Side Chain Changes in an Antibody Fv Against CspA

A lone tryptophan lies among the phenylalanines and lysines on the exposed strands of the cold shock-like protein CspA. This surface and its neighboring loops were the target of a designed antibody Fv. Every structure and outcome here reflects a prediction model's view of the interface, not a laboratory measurement.

Target: MATGTVKWFNDAKGFGFISPDDGGEDLFAHFSEIQAGGFKSLQEGQKVSYEVKQGPKGKQAANIKDRYRNNFPLCSAC

Starting design: VH: QVQLQESGPGLVKPSETLSLTCTVSGFSVSSYVLHWVRQAPGKGLEWLGVISTIGSAFYNTPFTSRLTISVDTSKNQFSLKLSSVTAADTAVYYCARDEDEVIQHWGQGTLVTVSS VL: EIVLTQSPDFQSVTPKEKVTITCRASQSVGYQFHWYQQKPDQSPKLLIKHASQLESGIPSRFSGSGSGTDFTLTINSLEAEDAATYYCQQNKGKYDTFGQGTKLEIK

Modelled complex:
């Protein structure tokens, strides 16, 4: 189990990158690995936990979870 | 077998809207991330934008005010509209299908010339 | 924006020779890096994905290497049909970008 911060995530592309908290290479984050109900997305700056796996796309984040549940709601229209 | 085919007017007047349709076969437009890429004559490839499986689009920075990408699942098509065109928008336009986060299948391309 | 710079812009080559094309990224793209071939009057064709993975149906004389910022496409024994323009591409950033292209001609 590792932790990191979402660098960016693009809903149209369906992927983004996570910067690990302990340093090192950014991890590829696919929407299918996001553990959330409804629309699977991440926000820039979001704190997450994940498992690291090595794959053909380099290091990847698996089983991605929001680390700070019930954070302040973000305005989706802002 | 996967196929993509661009169609639309080959000539567009300056200041008007360039409109193209990509008709696909061998897959559903709702199942893949789809791209538009263009290439000015004798020049390199320029990425325009993408549309998700649920119809959410994202555009390259120079085009955010002029470009619309949309999908029509009932016709198994997706489209590009580029408003306020100039001669700089003269290019071969390609539609393409993303697979495993890589652009893998390309259409034949269609030349659009912007001229009076 | 991540800029990709290819070298050389143009190369005239003899069949059977080894050809090397390089691409440098302005910042690290990890393994989010791909190579395409475009023959005259044709659409681009994926050759190499994720820096080094040969796409199905591509001849084994093509190979890719590198990670991060410095990438290389190699054609080990050039065939006449390999005369084309080659593009590198990255999708690590929010916006995909392509290199300016490297044109190969047969001597």
């Amino acid at each position: 189990m590792a932790t990191g911060t979402v660098k960016w995530f693009n809903d149209a592309k369906g992927f983004g990158f996570i910067s690990p908290d302990d340093g090192g290479e950014d991890l590829f984050a696919h929407f299918s690995e996001i553990q959330a109900g409804g629309f699977k997305s991440l926000q820039e700056g979001q704190k997450v936990s994940y498992e690291v796996k090595q794959g053909p796309k380099g290091k990847q984040a698996a089983n991605i979870k929001d680390r700070y549940r019930n954070n302040f709601p973000l305005c989706s229209a802002c | 077998q996967v196929q993509l085919q661009e169609s639309g007017p080959g000539l567009v007047k300056p200041s008007e809207t360039l409109s193209l349709t990509c008709t696909v076969s061998g897959f559903s437009v709702s199942s893949y991330v789809l791209h538009w890429v263009r290439q000015a004559p004798g020049k390199g490839l320029e990425w325009l934008g993408v549309i998700s499986t649920i119809g959410s689009a994202f555009y390259n920075t120079p085009f955010t005010s002029r470009l619309t990408i949309s999908v029509d699942t009932s016709k198994n098509q997706f489209s590009l509209k580029l408003s306020s065109v100039t001669a700089a928008d003269t290019a071969v336009y390609y539609c393409a299908r993303d697979e495993d986060e890589v652009i893998q299948h390309w259409g034949q391309g269609t030349l659009v010339t912007v001229s009076s | 924006e991540i800029v990709l710079t290819q070298s050389p812009d143009f190369q005239s080559v003899t069949p059977k020779e080894k050809v090397t094309i390089t691409c440098r990224a302005s910042q690290s793209v990890g393994y989010q890096f791909h190579w395409y071939q475009q023959k005259p009057d044709q659409s681009p064709k994926l050759l190499i994905k994720h820096a080094s993975q040969l796409e199905s149906g591509i001849p084994s004389r093509f190979s890719g290497s590198g990670s991060g910022t410095d990438f290389t496409l190699t054609i080990n024994s050039l065939e006449a049909e390999d005369a084309a323009t080659y593009y590198c591409q990255q999708n690590k950033g929010k916006y995909d970008t392509f290199g300016q292209g490297t044109k190969l001609e047969i001597k």

Binder residues carry the prefix H: or L: for the heavy or light chain, and unprefixed residues belong to the target. Numbering runs sequentially along each chain, not by an antibody scheme. Each trial modified the best design so far, the incumbent, and was compared with it.

Trial 1 combined H:Ile54Leu and L:Gly30Tyr. The isoleucine, in CDR-H2, lay against Phe39, while the glycine, in CDR-L1, had no consistent partner. The modeled complex suggested tighter binding, and the variant became the incumbent. H:Leu54 stayed against Phe39, and L:Tyr30 reached Glu25 and Asp26, hydrogen bonding to the latter's backbone. Covering this unused surface probably helped, although the two changes were not separated.

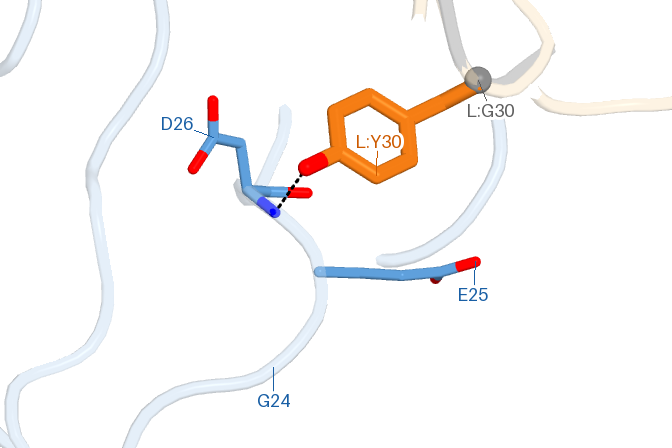
L:Gly30Tyr near Gly24, Glu25 and Asp26, with the old residue gray, the new one orange and target residues blue. Dashes in these pictures mark polar contacts in a single prediction; some don't hold up in repeat predictions, and the text doesn't count them.

Trial 2 paired H:Glu101Asp with L:Tyr31Val. The CDR-H3 glutamate touched Phe15 and Phe28, hydrogen bonded to His30 and formed a salt bridge with Lys57; the CDR-L1 tyrosine rested on Gly58. In silico, affinity fell sharply, and the incumbent stayed. The variant could not be placed reliably on the target. Aspartate keeps the charge but is one methylene shorter, so it may not reach both polar partners, while valine offers Gly58 less surface.

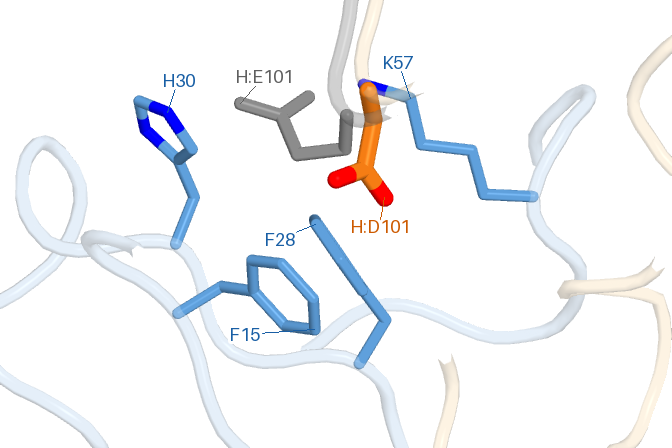
H:Glu101Asp overlaid on the incumbent's pose, with Phe15, Phe28, His30 and Lys57.

Trial 3 introduced H:Glu101Lys and L:Lys94Glu. The glutamate linked His30 and Lys57, while the CDR-L3 lysine lay on Trp8, paired with Glu44 and hydrogen bonded through its backbone to Lys13. The combination was predicted to be highly detrimental to binding and was dropped. No dependable complex emerged, but both reversals would turn a salt bridge into an encounter between like charges.

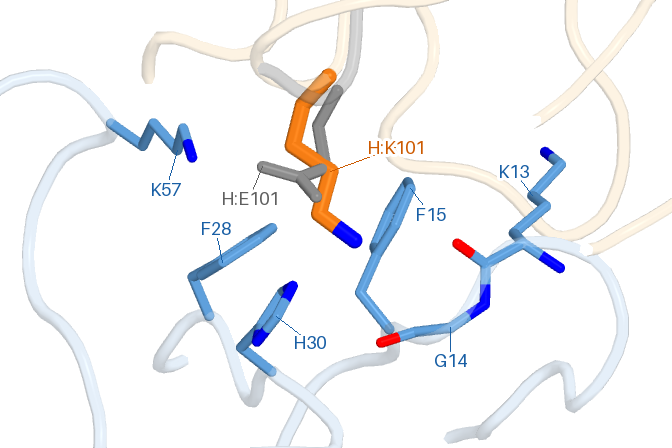
H:Glu101Lys overlaid on the incumbent's pose, near Phe15, Phe28, His30 and Lys57.

Trial 4 tested L:His50Ser and L:Lys92Trp. The CDR-L2 histidine contacted Lys57; the CDR-L3 lysine touched Phe17, formed a salt bridge with Asp26 and made a backbone hydrogen bond to Trp8, though it sat near the like-charged Lys7. The variant's predicted affinity decreased, and it was set aside. L:Trp92 lay against Lys7 and Phe17 without either polar bond, and L:Ser50 only grazed Pro56 and Lys57. These losses apparently outweighed new heavy-chain contacts with Ala12, His30 and Lys57.

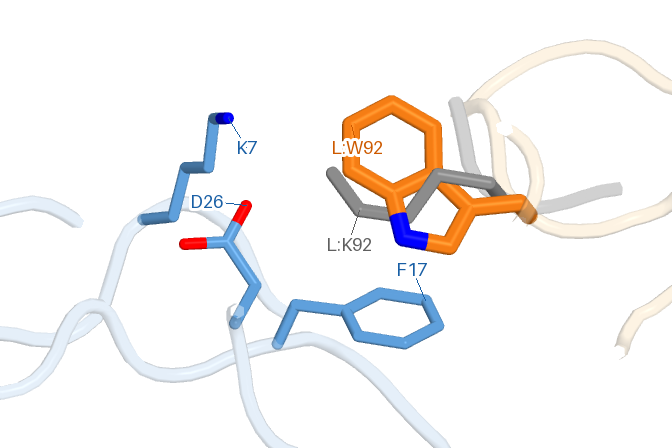
L:Lys92Trp with Lys7, Phe17 and Asp26.

Trial 5 made L:Tyr31Asp, where the ring covered Gly58, and L:Tyr95Phe, at a CDR-L3 position that brushed Lys13. The pair was predicted to weaken binding greatly and was not kept. New contacts were uncertain. Glycine leaves backbone exposed for a flat ring to lie against, a role that neither aspartate nor the earlier valine would be expected to fill.

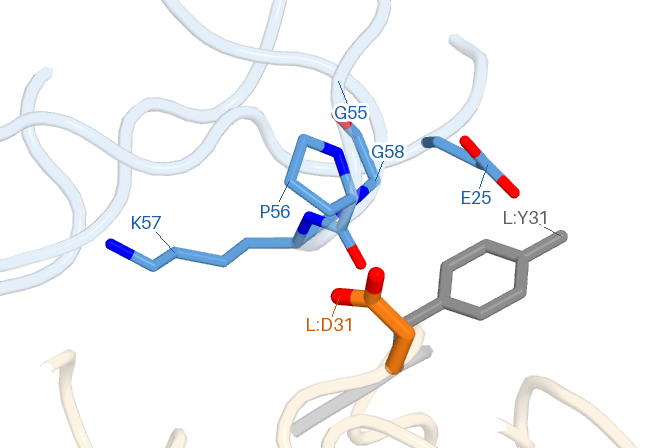
L:Tyr31Asp overlaid on the incumbent's pose, near Glu25, Pro56, Lys57 and Gly58.

Trial 6 combined H:Leu54Ser and L:Gly93Arg. The leucine contacted Phe39, and the CDR-L3 glycine now only skimmed Trp8 and Lys13. The computed interface was likely worse than that of the incumbent, which remained. H:Ser54 lost Phe39, while L:Arg93 made a backbone hydrogen bond to Lys13 but brought positive charge close to Lys7. Lost hydrophobic contact and added repulsion could both have contributed.

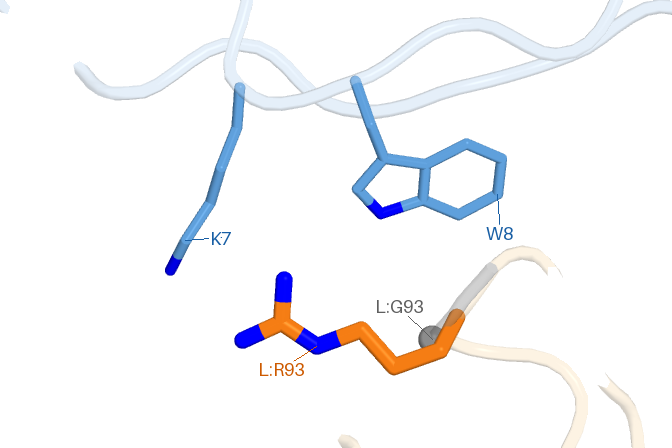
L:Gly93Arg with Lys7 and Trp8.

Trial 7 paired H:Asp100Asn with L:Gly93Lys. The CDR-H3 aspartate formed a salt bridge with Lys57, and the glycine bordered Trp8 and Lys13. Modeling suggested much looser binding, so neither change was retained. The binding geometry was unresolved, but an amide cannot maintain a salt bridge, and lysine, like arginine, might be repelled by Lys7.

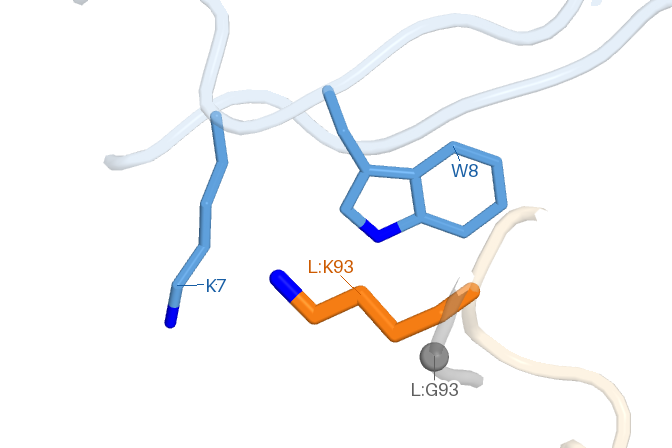
L:Gly93Lys overlaid on the incumbent's pose, with Lys7 and Trp8.

Trial 8 introduced H:Phe58Leu and L:Tyr30Leu. The CDR-H2 phenylalanine touched Asn10; the tyrosine lay along Glu25 and Asp26, bonded to the latter's backbone. In silico, affinity rose substantially, and this variant became the incumbent. H:Leu58 contacted both Asn10 and Lys13, and nearby H:Ser56 gained Ala12. L:Leu30 gave up the hydrogen bond but kept both acidic neighbors and added Phe17. The branched side chains may have fitted more closely than rigid rings, though neither change could be credited alone.

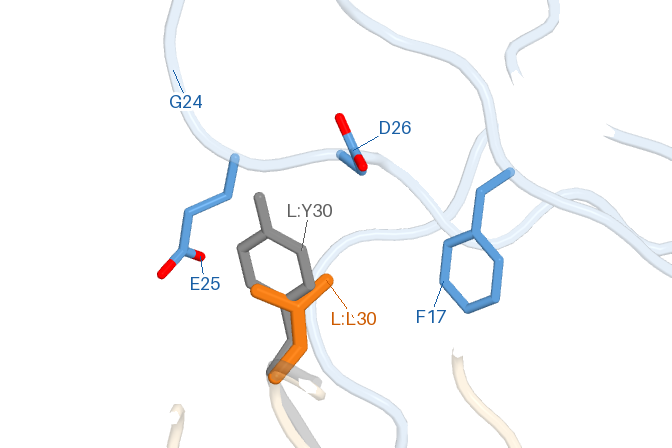
L:Tyr30Leu with Phe17, Gly24, Glu25 and Asp26.

Trial 9 tested H:Leu58Asp, at the contact with Asn10 and Lys13, alongside H:Glu101Lys, at the link between His30 and Lys57. Prediction marked the pair as very detrimental to binding, and it was discarded. No reliable arrangement was found. Lysine would again face Lys57, and any attraction of aspartate to Lys13 was apparently insufficient to compensate.

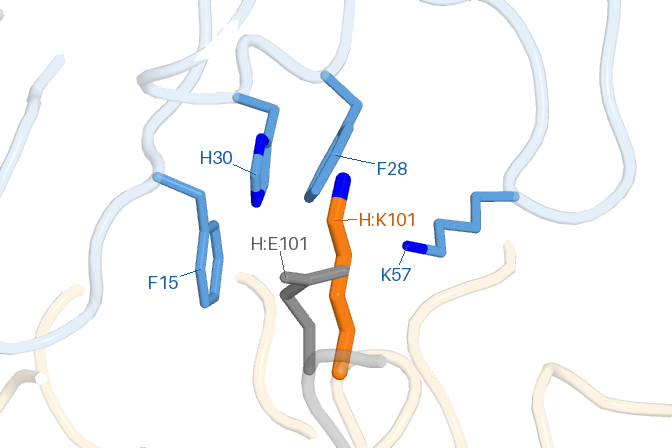
H:Glu101Lys overlaid on the incumbent's pose, with Phe15, Phe28, His30 and Lys57.

Trial 10 made H:Ser52Asn and L:Asn91Pro. The CDR-H2 serine sat against Ala12, and the CDR-L3 asparagine lightly touched Trp8, Phe15 and Phe17. Computed affinity decreased steeply, leaving the incumbent in place. The model gave no trustworthy contacts. Proline may have distorted CDR-L3 by restricting its backbone, or the larger residue may have crowded Ala12.

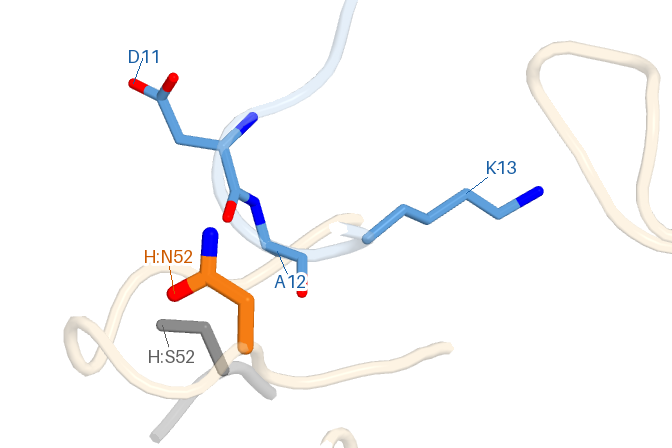
H:Ser52Asn overlaid on the incumbent's pose, with Asp11, Ala12 and Lys13.

Trial 11 combined H:Glu101Asp and L:Leu30Pro. The glutamate engaged Phe15, Phe28, His30 and Lys57, while the leucine covered Phe17, Glu25 and Asp26. These changes were predicted to weaken binding severely and were dropped. With no clear complex to inspect, aspartate's shorter reach was again a plausible cause, as was reshaping of CDR-L1 by proline.

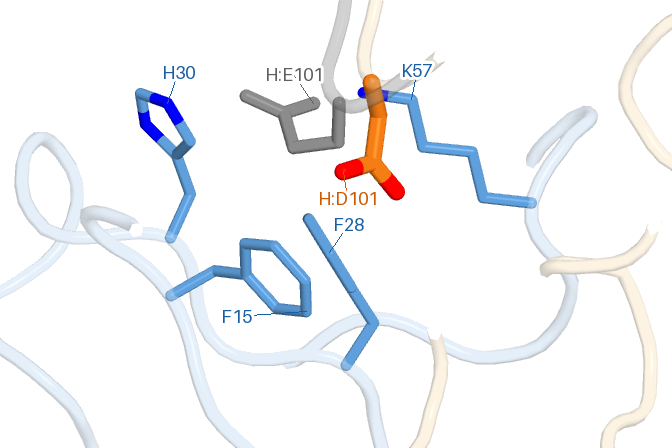
H:Glu101Asp overlaid on the incumbent's pose, beside Phe15, Phe28, His30 and Lys57.

Trial 12 paired H:Ser56Tyr with L:Lys94Leu. The CDR-H2 serine touched Asp11 and Ala12; the lysine still lay on Trp8, with its backbone bonded to Lys13. The modeled interface was likely far worse, and the incumbent stood. The variant's placement was uncertain. Tyrosine may have been too bulky, and leucine lacks the positive charge that can favor lysine beside an aromatic ring.

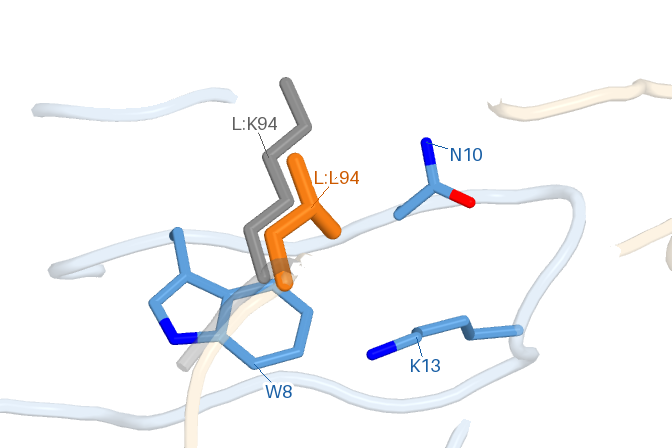
L:Lys94Leu overlaid on the incumbent's pose, with Trp8, Asn10 and Lys13.

Trial 13 introduced H:Ser52Asn and H:Ser56Arg. Both serines contacted Ala12, and the second also touched Asp11. The modeled complex suggested much looser binding, and the variant was rejected. Yet H:Asn52 kept Ala12 and hydrogen bonded to the Asp11 backbone, while H:Arg56 formed a salt bridge with Asp11. Elsewhere, L:Tyr31 lost Gly58. The larger side chains may have shifted the Fv, but the contacts did not explain so large a decline.

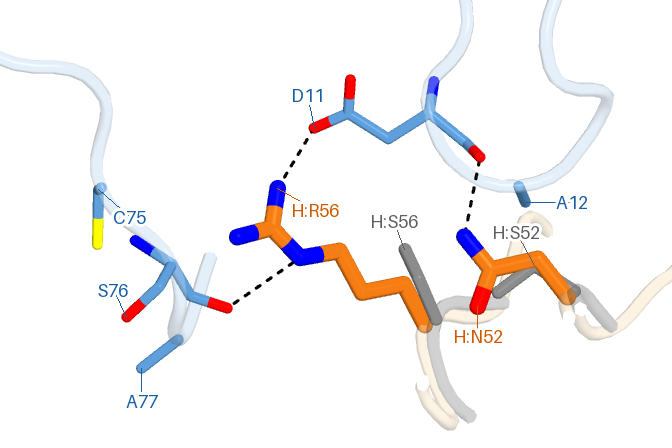
H:Ser56Arg and H:Ser52Asn with Asp11, Ala12, Cys75, Ser76 and Ala77.

Trial 14 tested H:Ala57Phe, at a CDR-H2 position grazing Ala12, and L:Lys94Trp, at the contact with Trp8 and Lys13. In silico, affinity dropped markedly, and neither change was carried forward. No convincing complex formed. Either large ring could have crowded the interface, and tryptophan also removed the charge beside Trp8.

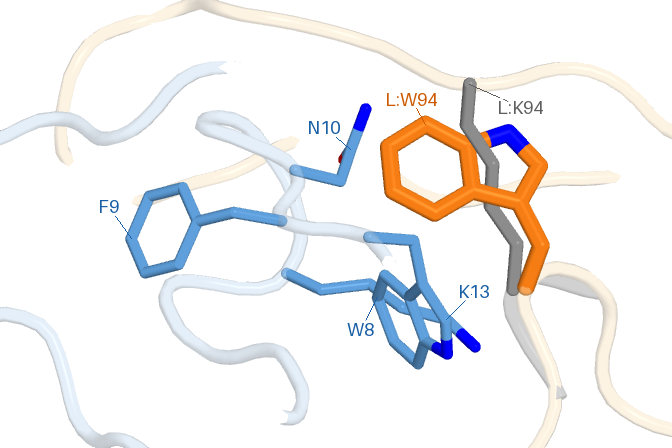
L:Lys94Trp overlaid on the incumbent's pose, with Trp8, Phe9, Asn10 and Lys13.

Trial 15 made L:Leu30Tyr and L:Lys94Phe. The leucine touched Phe17, Glu25 and Asp26, and the lysine touched Trp8 and Lys13. The pair was expected to be strongly detrimental to binding and was set aside. Its contacts could not be assigned with confidence. Because L:Tyr30 had allowed a defined complex earlier, suspicion fell on losing the lysine, although the reversion may also have cost something.

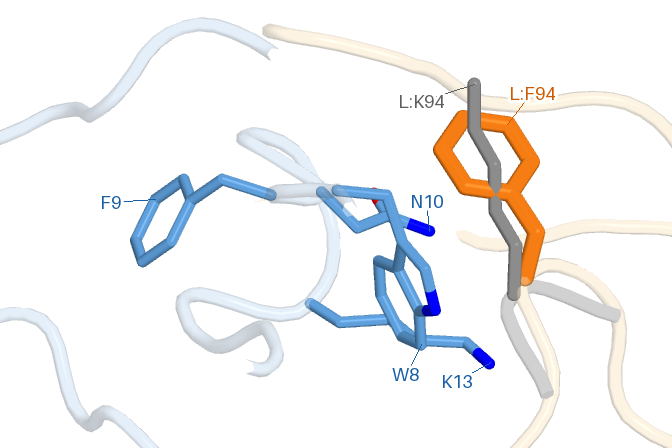
L:Lys94Phe with Trp8, Phe9, Asn10 and Lys13.

Trial 16 combined L:Gln32Lys and L:Lys94Glu. The CDR-L1 glutamine touched Phe17 and hydrogen bonded to the Lys57 backbone, while the lysine rested on Trp8. Predicted affinity decreased greatly, and the incumbent was retained. The geometry remained doubtful, but a positive charge near Lys57 and a carboxylate against Trp8 could both be unfavorable.

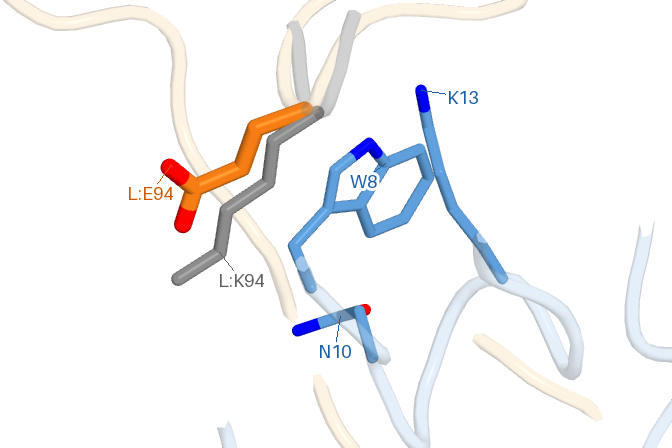
L:Lys94Glu overlaid on the incumbent's pose, with Trp8, Asn10 and Lys13.

The best design overall came from trial 8 and differed from the start by H:Ile54Leu, H:Phe58Leu and L:Gly30Leu. It was predicted to bind far better than the starting design, with moderate confidence in its modeled interface.

Final design: VH: QVQLQESGPGLVKPSETLSLTCTVSGFSVSSYVLHWVRQAPGKGLEWLGVISTLGSALYNTPFTSRLTISVDTSKNQFSLKLSSVTAADTAVYYCARDEDEVIQHWGQGTLVTVSS VL: EIVLTQSPDFQSVTPKEKVTITCRASQSVLYQFHWYQQKPDQSPKLLIKHASQLESGIPSRFSGSGSGTDFTLTINSLEAEDAATYYCQQNKGKYDTFGQGTKLEIK

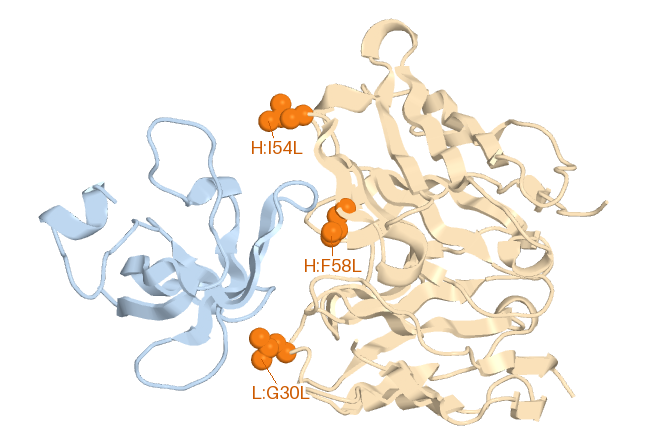
The final complex, with the target pale blue, the binder pale orange and side chains that differ from the start as orange spheres.

The predictions favored medium-sized hydrophobic side chains at three positions: H:Leu54 against Phe39, H:Leu58 against Asn10 and Lys13, and L:Leu30 against Phe17, Glu25 and Asp26. They also favored keeping long charged side chains that combined aromatic contact with polar bonding: H:Glu101 among Phe15, Phe28, His30 and Lys57, L:Lys92 at Phe17 and Asp26, and L:Lys94 on Trp8. Supporting contacts came from the ring of L:Tyr31 on Gly58, the amide of L:Gln32 at the Lys57 backbone, and the untested salt bridge from L:Asp96 to Lys13.

Because changes came in pairs, preferences at single positions remained inferences. Within that limit, the predictions disfavored shortening or reversing H:Glu101, replacing L:Lys94 or L:Tyr31, adding positive charge near Lys7 or Lys57, putting proline in the contacting light-chain loops, and enlarging the small CDR-H2 residues that faced Asp11 and Ala12.